Biochemist: The target is a DUF3598 domain-containing protein, with this sequence: MSLKETMPIISSSDGVWEGWYRHYDADGDKIDEHTSRLLCRFLDEHNYHQTNQYFWPDGTVEIKDFPTRIENNKLVFFTHIDGWAAEVPLDTYNRTVMLNWTRHNEPDLYLYEMIQHSDCRKFRSRVWQWFRGGRLWKRTLIDEHFVSPDWAKYEENPQPPKL

The starting design is an 83-residue minibinder: SRPGETEEELAIRQEAERLGRKLEFALVRFKREAKNGRFTDDENAYADRAQKFLDEVQAKEKPTQDDVDTARAFVNQVKKFLN

Structure prediction before any mutation:
């Protein structure tokens, strides 16, 4: 069965997404924010590689890479983080992905994420719940829209998105 | 609460932990922006002292009210630099 048949929500992420990351502390006070571009790359039937480009207001650019293996209808992290992402049938709309991970060198820091796609498939919201020492440490609220199926176009010399 | 911890000691520890997280996040932002030369030598030195204080207070089993007051002062001042 194809990835579109086995993971229709995750595979529909293939391409480029742009939006905002907004960070809040455990009290709900805003910490900071930045814009983003995500390259969601299905390299083949066994390998998915996500690149996150973060564009801070002060001009700082951060680039994070998350290679995964595609196993048992999951994206499985295997390098600097351990965890997985999977589709979850929370309702009749087939729009939800859940994921979790920990970092190899920071085992008391862990994250849960919920991703929900809009009905039109052009927008999604993502919520990160960060825990440190078993306590809520911060939240990240992410709102993104689909830009292009052509992630290769965006790999070099990243510039801030026009939002 | 911890064994033997009074209600007052718990309140102090919880407030120190809360302010410590706020200081941690403020310092992460400060250091990111400091790489672009935004802050003066005096402001950078202040942030270095704040980081040292943060590391020390986060290692304490029993923070004191003085620790809470110091943490609050660092949070307020570092946030002021960021504005």
């Amino acid at each position: 069965m194809s990835l579109k048949e086995t993971m229709p929500i995750i595979s529909s992420s293939d391409g480029v997404w742009e939006g905002w990351y907004r960070h809040y502390d455990a009290d709900g006070d805003k910490i900071d924010e930045h814009t983003s571009r995500l390259l969601c790359r299905f390299l083949d039937e066994h390998n998915y590689h996500q690149t996150n480009q973060y564009f801070w207001p002060d001009g700082t650019v951060e680039i994070k890479d998350f290679p995964t293996r595609i196993e048992n209808n999951k994206l499985v992290f295997f390098t600097h983080i351990d965890g997985w992402a999977a589709e979850v049938p929370l309702d009749t709309y087939n729009r939800t992905v859940m994921l979790n991970w920990t970092r190899h060198n920071e085992p008391d820091l862990y994250l849960y994420e919920m991703i929900q796609h809009s009905d039109c498939r052009k927008f999604r919201s993502r919520v990160w719940q960060w825990f440190r020492g078993g306590r809520l440490w911060k939240r990240t609220l992410i709102d993104e829209h689909f830009v292009s199926p052509d992630w290769a176009k965006y790999e070099e010399n990243p510039q801030p998105p026009k939002l | 609460s911890r064994p033997g911890e009074t209600e007052e000691e718990l309140a102090i520890r919880q407030e120190a932990e809360r302010l410590g997280r706020k200081l941690e996040f403020a310092l992460v932002r400060f250091k990111r922006e400091a790489k672009n030369g935004r802050f003066t030598d005096d402001e950078n030195a202040y942030a270095d002292r704040a980081q040292k204080f943060l590391d020390e207070v986060q290692a304490k089993e029993k923070p004191t009210q003085d620790d809470v007051d110091t943490a609050r002062a660092f949070v307020n001042q570092v946030k002021k630099f960021l504005n």

How does it sit on the target?

Structural biologist: Every structure and every effect on binding here comes from computation rather than measurement. In the model, the binder lays its first helix across several target strands and loops. At one end, its Glu17 forms a salt bridge with target Arg135, its Arg18 with target Asp27, and its Lys22 with target Asp25, Asp27 and Asp29.

In the middle, binder Arg21, Glu24 and Phe25 gather around target Trp137, with Phe25 also touching target Asp25, Ile31 and Lys138. Farther along, binder Arg32 pairs with target Asp32 and rests against target Trp56 and Thr60. Binder Glu33 lies close to the like-charged target Asp58, whose backbone makes a hydrogen bond with binder Asn36.

Biochemist: Take each binder mutant against the running best, beginning with this design. Does Lys22→Asn lose or gain affinity?

Structural biologist: It is predicted to lose affinity. Lysine puts a positive charge among the aspartates of the target's acidic loop, and the shorter, neutral asparagine cannot form those salt bridges. That is the likely cause, though the mutant cannot be placed reliably on the target.

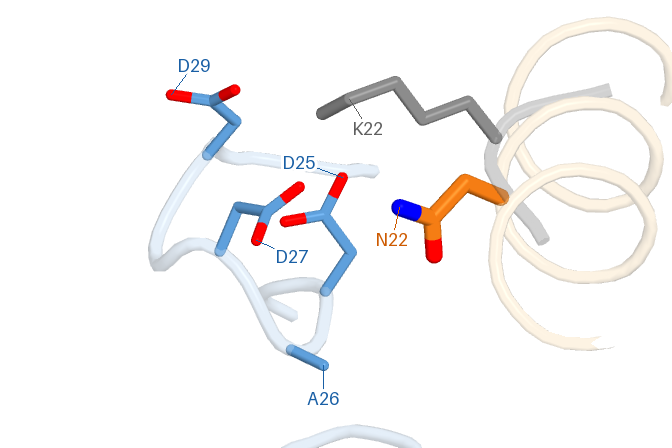
Binder Lys22→Asn beside target Asp25, Asp27 and Asp29, with the old side chain gray, the new one orange and target residues blue. Throughout, dashed lines are the polar contacts of just the one model drawn; only those that persist from model to model count as bonds in the text.

Biochemist: Would Arg32→Ala strengthen the binder's grip?

Structural biologist: No, it weakens the modelled grip. Arginine offers a charge for target Asp32 and a long side chain to lie against target Trp56 and Thr60. Alanine's methyl group presumably supplies neither, although how this mutant sits is uncertain.

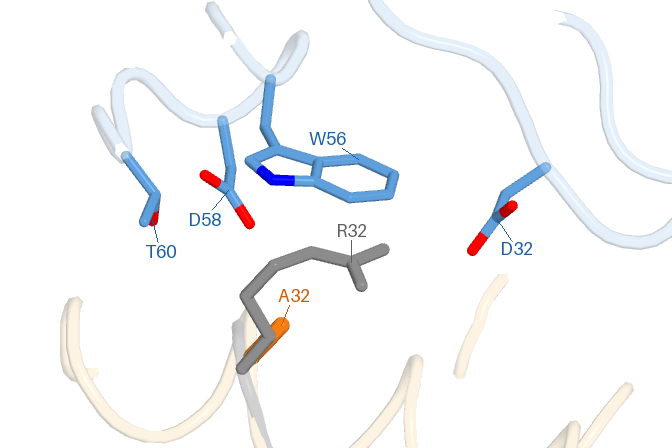
Binder Arg32→Ala, overlaid on the earlier design's pose, with target Asp32, Trp56, Asp58 and Thr60.

Biochemist: Suppose Glu33→His were present. Would this become a poorer binder?

Structural biologist: Yes, a poorer one by prediction. Removing a negative charge beside target Asp58 might look helpful, but the glutamate also rests against that residue. No dependable pose emerges with histidine, so the contacts leave the loss unexplained.

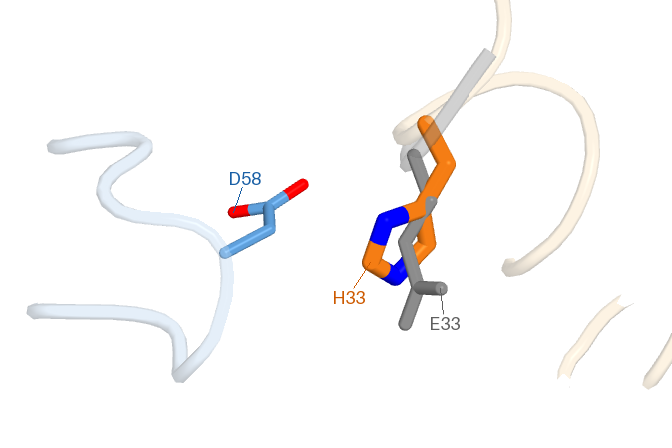
Binder Glu33→His next to target Asp58.

Biochemist: Is Asn36→His expected to increase affinity?

Structural biologist: Yes, an increase is expected. Histidine keeps asparagine's hydrogen bond to the backbone of target Asp58, settles against that residue and adds a hydrogen bond to target Thr60. A polar ring seems to suit this loop edge by offering both surface and hydrogen bonding. His36 is carried forward.

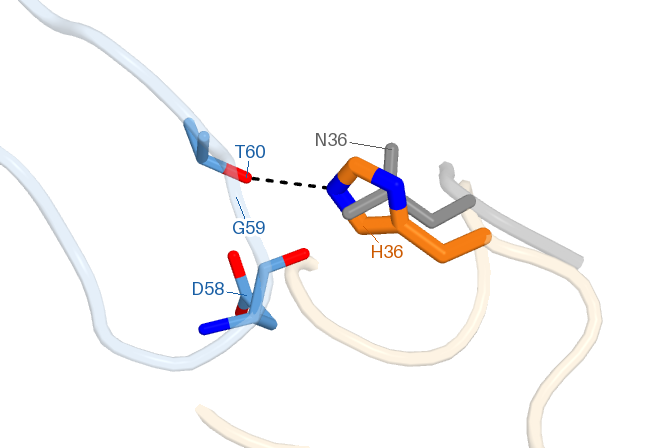
Binder Asn36→His with target Asp58, Gly59 and Thr60.

Biochemist: Does Arg21→Val lose or gain affinity relative to that running best?

Structural biologist: It gains predicted affinity. Both side chains lie against target Trp137, so no new partner accounts for it. Perhaps a nonpolar group suits the indole ring here better than a flexible, charged one, particularly with target arginines nearby. Val21 joins His36 in the running best.

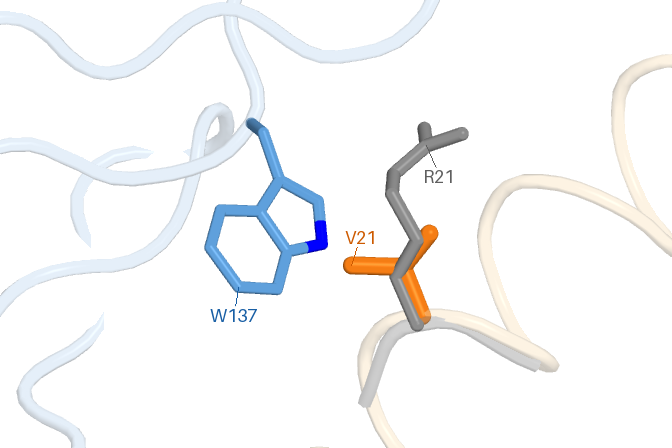
Binder Arg21→Val beside target Trp137.

Biochemist: Would Lys22→Ala tighten the hold on the target?

Structural biologist: No, the computed hold is far weaker. Alanine has neither the reach nor the charge to replace lysine's salt bridges with target Asp25, Asp27 and Asp29. That probably explains the drop, and the model finds no convincing placement for the mutant.

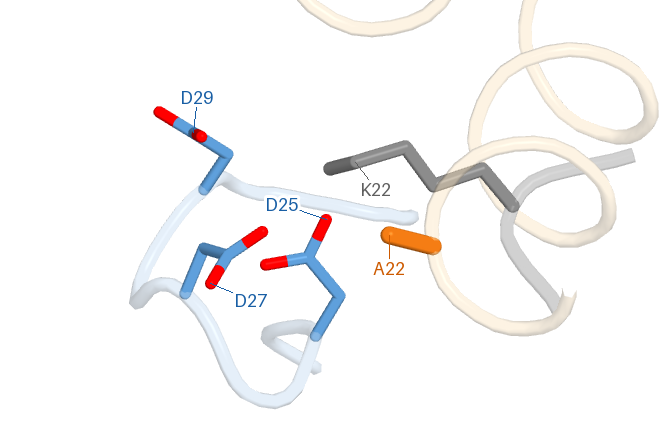
Binder Lys22→Ala with target Asp25, Asp27 and Asp29.

Biochemist: Suppose it were Lys22→Glu. Would the binder be poorer?

Structural biologist: Yes, it is predicted to be much poorer. Glutamate would bring a negative charge to the aspartate cluster that lysine complements, plausibly turning attraction into repulsion. The mutant's pose is too uncertain to show this directly.

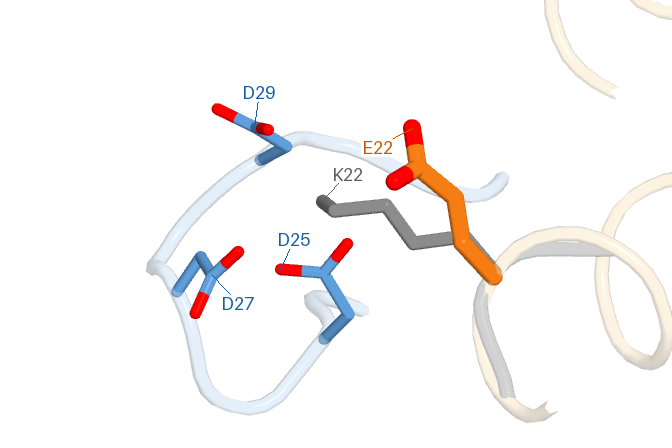
Binder Lys22→Glu, superimposed on the earlier design's pose, with target Asp25, Asp27 and Asp29.

Biochemist: Is the reversal His36→Asn expected to raise affinity?

Structural biologist: No, a decrease is expected. Asparagine bonds to the backbone of target Asp58, but gives up histidine's packing there and its hydrogen bond to target Thr60. Binder Arg32 also stops resting against Asp58, suggesting that these helix neighbours support each other. His36 stays.

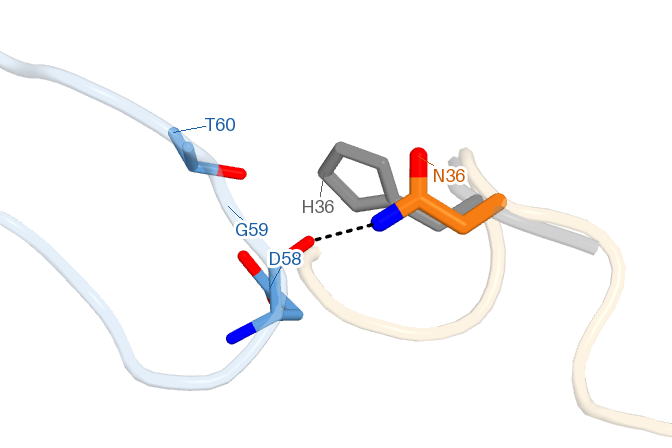
Binder His36→Asn near target Asp58, Gly59 and Thr60.

Biochemist: Does the Val28→Thr mutant lose affinity or gain it?

Structural biologist: It gains affinity in the prediction. Threonine keeps valine's branched shape while exchanging a methyl for a hydroxyl. Neither residue touches the target consistently, so the contacts do not explain the gain. Thr28 is carried forward with Val21 and His36.

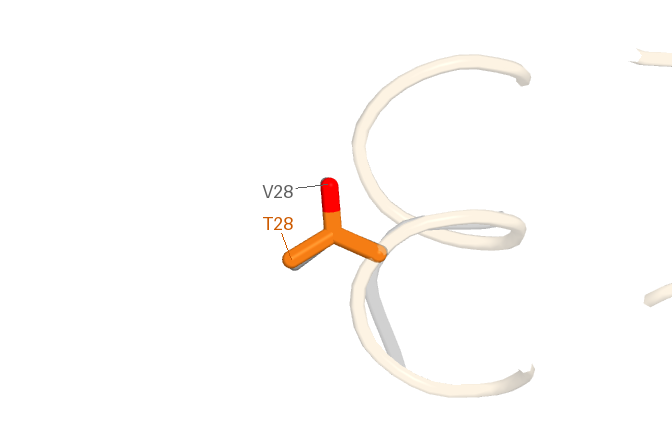
Binder Val28→Thr, with no target residue close enough to be drawn.

Biochemist: Would Arg32→Trp strengthen the grip?

Structural biologist: No, it greatly weakens the predicted grip. In the running best, this arginine forms salt bridges with target Asp32 and Asp58 while lying against target Trp56, Asp58 and Thr60. Tryptophan yields no trustworthy pose. Its rigid, neutral ring is probably a poor substitute between acidic groups.

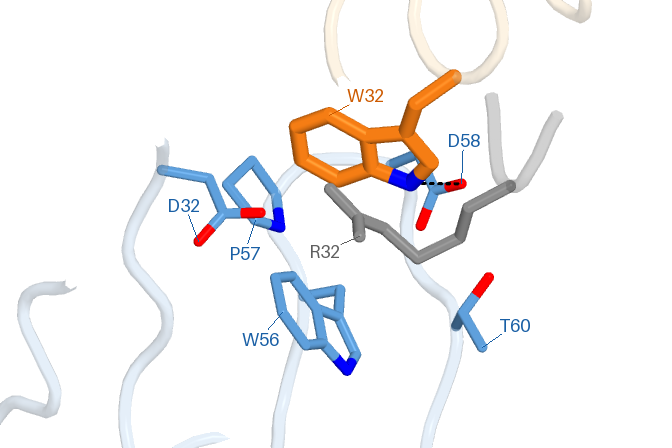
Binder Arg32→Trp among target Asp32, Trp56, Asp58 and Thr60.

Biochemist: Suppose Arg32→Met were present instead. Would that make a poorer binder?

Structural biologist: Yes, a far poorer one in the model. Methionine is long and flexible and still reaches target Trp56, but the salt bridges and the remaining packing are gone. Touching the aromatic ring appears insufficient without arginine's charged tip.

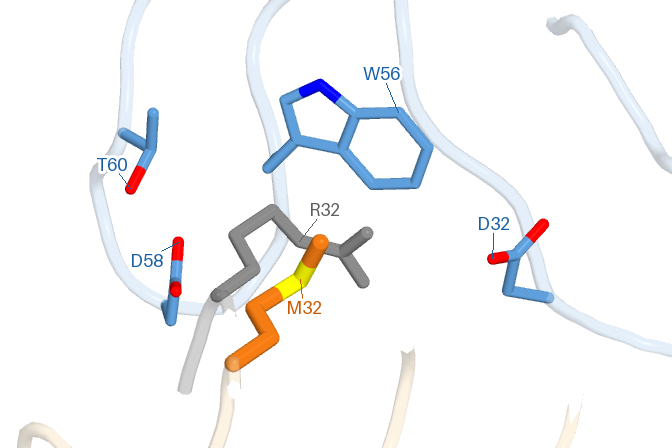
Binder Arg32→Met with target Asp32, Trp56, Asp58 and Thr60.

Biochemist: Is Lys22→Asn expected to increase affinity when made in the present running best?

Structural biologist: No, a large decrease is expected. Lysine still pairs with the target's loop aspartates here, and asparagine again leaves the binder without a reliable placement. The replacements adopted elsewhere apparently cannot make up for that charge.

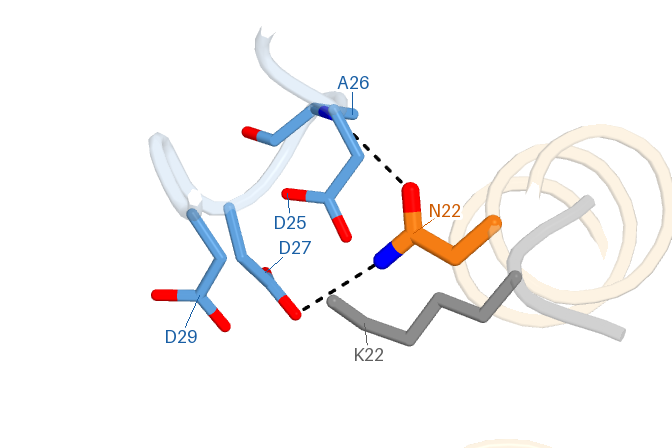
Binder Lys22→Asn near target Asp25, Ala26, Asp27 and Asp29.

Biochemist: Does Phe25→Arg lose or gain affinity?

Structural biologist: It loses a great deal of predicted affinity. The phenyl ring nestles among target Asp25, Ile31, Trp137 and Lys138. Arginine would put a flexible, positive group against a partly nonpolar patch and near that lysine. This mismatch is an inference, since the mutant's pose is unresolved.

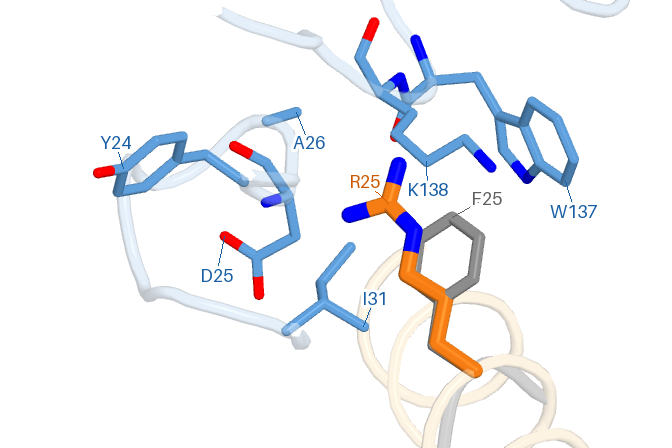
Binder Phe25→Arg, overlaid on the earlier design's pose, with target Asp25, Ile31, Trp137 and Lys138.

Biochemist: Would Phe25→His strengthen binding?

Structural biologist: No, modelled binding stays roughly where it was. Histidine loses contact with target Asp25, but still lies against target Ile31, Trp137 and Lys138 and adds a hydrogen bond to the Trp137 backbone. Binder Glu24 also gains packing and a hydrogen bond with that tryptophan, and binder Arg18 comes to rest against target Asp27. A flat ring may be what this site chiefly needs. With no clear gain, Phe25 stays.

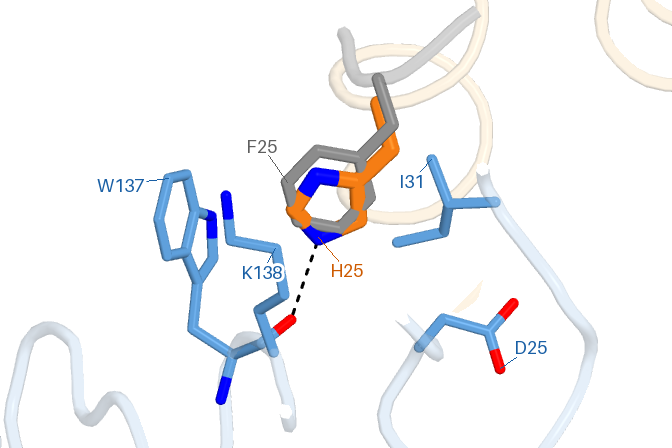
Binder Phe25→His among target Asp25, Ile31, Trp137 and Lys138.

Biochemist: Suppose the binder carried Gln58→Arg. Would it bind more poorly?

Structural biologist: No, it is predicted to bind about as well as before. This position is on the binder's second helix, where neither side chain keeps a steady contact with the target, so the added charge seems to find no partner. Glutamine is retained.

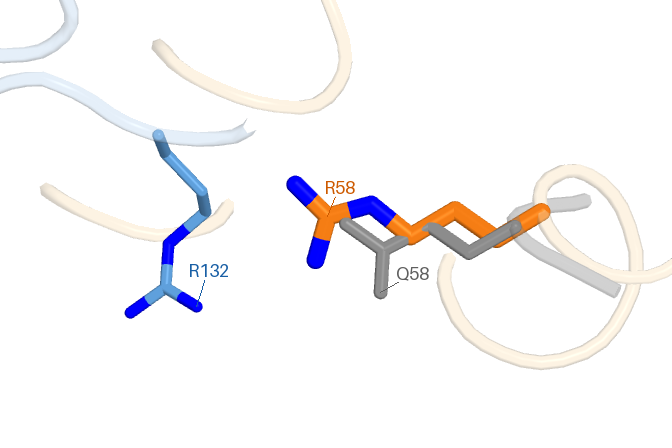
Binder Gln58→Arg with target Arg132.

Biochemist: Is Arg2→Asn expected to increase affinity?

Structural biologist: No, essentially no change is expected. The residue sits in a loop at the start of the binder, and neither version engages the target consistently, which fits the neutral result. The running best is unchanged.

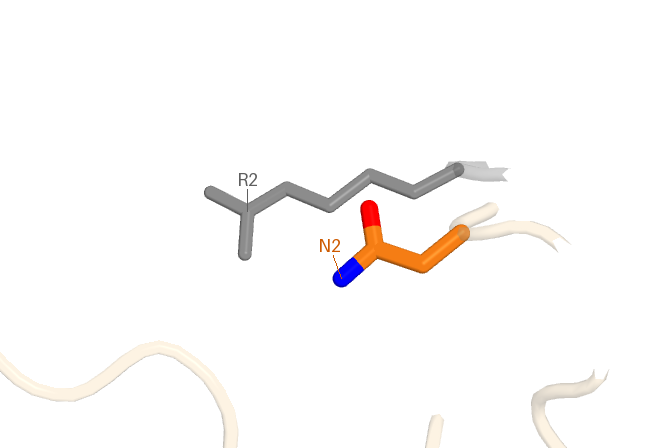
Binder Arg2→Asn, with no target residue near enough to appear.

Biochemist: Does Val21→Trp lose or gain affinity against the running best?

Structural biologist: It gains computed affinity. Valine touches only target Trp137, whereas tryptophan also reaches target Arg132. The broad indole probably covers more surface, and aromatic rings can interact favorably with arginine's charged group. Binder Lys22 also gains packing against target Asp27. Trp21 is carried forward.

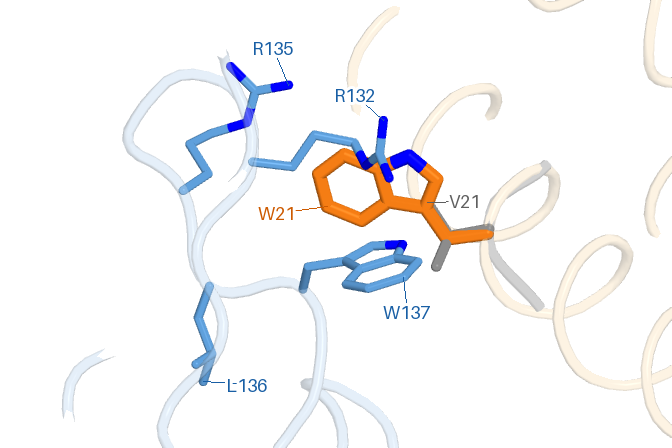
Binder Val21→Trp beside target Arg132, Arg135, Leu136 and Trp137.

Biochemist: Would Arg32→Ser strengthen the binder's hold?

Structural biologist: No, the predicted hold weakens sharply. Serine only grazes target Asp58, leaving arginine's salt bridges and packing unreplaced. Binder Lys22 also loses its packing against target Asp27, and binder Glu33 no longer lies beside Asp58. Any relief from separating those like charges is apparently too small to compensate.

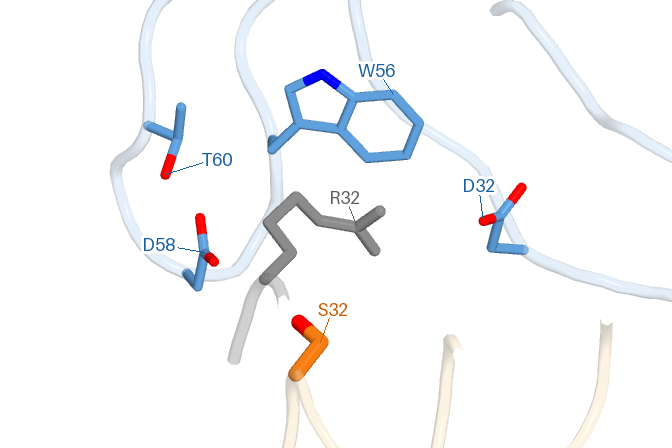
Binder Arg32→Ser with target Asp32, Trp56, Asp58 and Thr60.

Biochemist: Which design ranks best overall?

Structural biologist: The one carrying Arg21→Trp/Val28→Thr/Asn36→His. Its predicted binding is far better than the starting design's, and its interface is modelled with confidence. Its sequence is: SRPGETEEELAIRQEAERLGWKLEFALTRFKREAKHGRFTDDENAYADRAQKFLDEVQAKEKPTQDDVDTARAFVNQVKKFLN

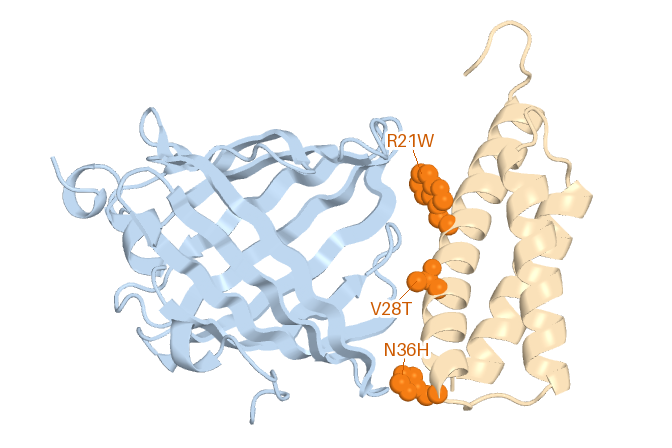
The whole final complex, with the target pale blue, the binder pale orange and side chains that differ from the start as orange spheres.

Biochemist: What does this target want from a binder?

Structural biologist: The predictions favor a helix with positive anchors on either side of an aromatic centre. Binder Lys22 serves the target's loop of Asp25, Asp27 and Asp29, while binder Arg32 bridges target Asp32 and Asp58 and lies along target Trp56 and Thr60. Binder position 25 favors a flat ring, phenylalanine or histidine, against target Ile31 and Trp137.

At binder position 21, nonpolar side chains are favored, with tryptophan the best of those tried, spanning target Arg132 and Trp137. At position 36, histidine is preferred to asparagine, combining packing with hydrogen bonds around target Asp58 and Thr60. Binder Glu17 and Arg18 add salt bridges whose worth no mutant tests, and Thr28 and Glu33 are preferred to the alternatives tried for reasons the contacts do not reveal.

The predictions argue against neutralizing or reversing the charge at binder position 22, exchanging Arg32 for a neutral residue whether small or large, and putting arginine at position 25.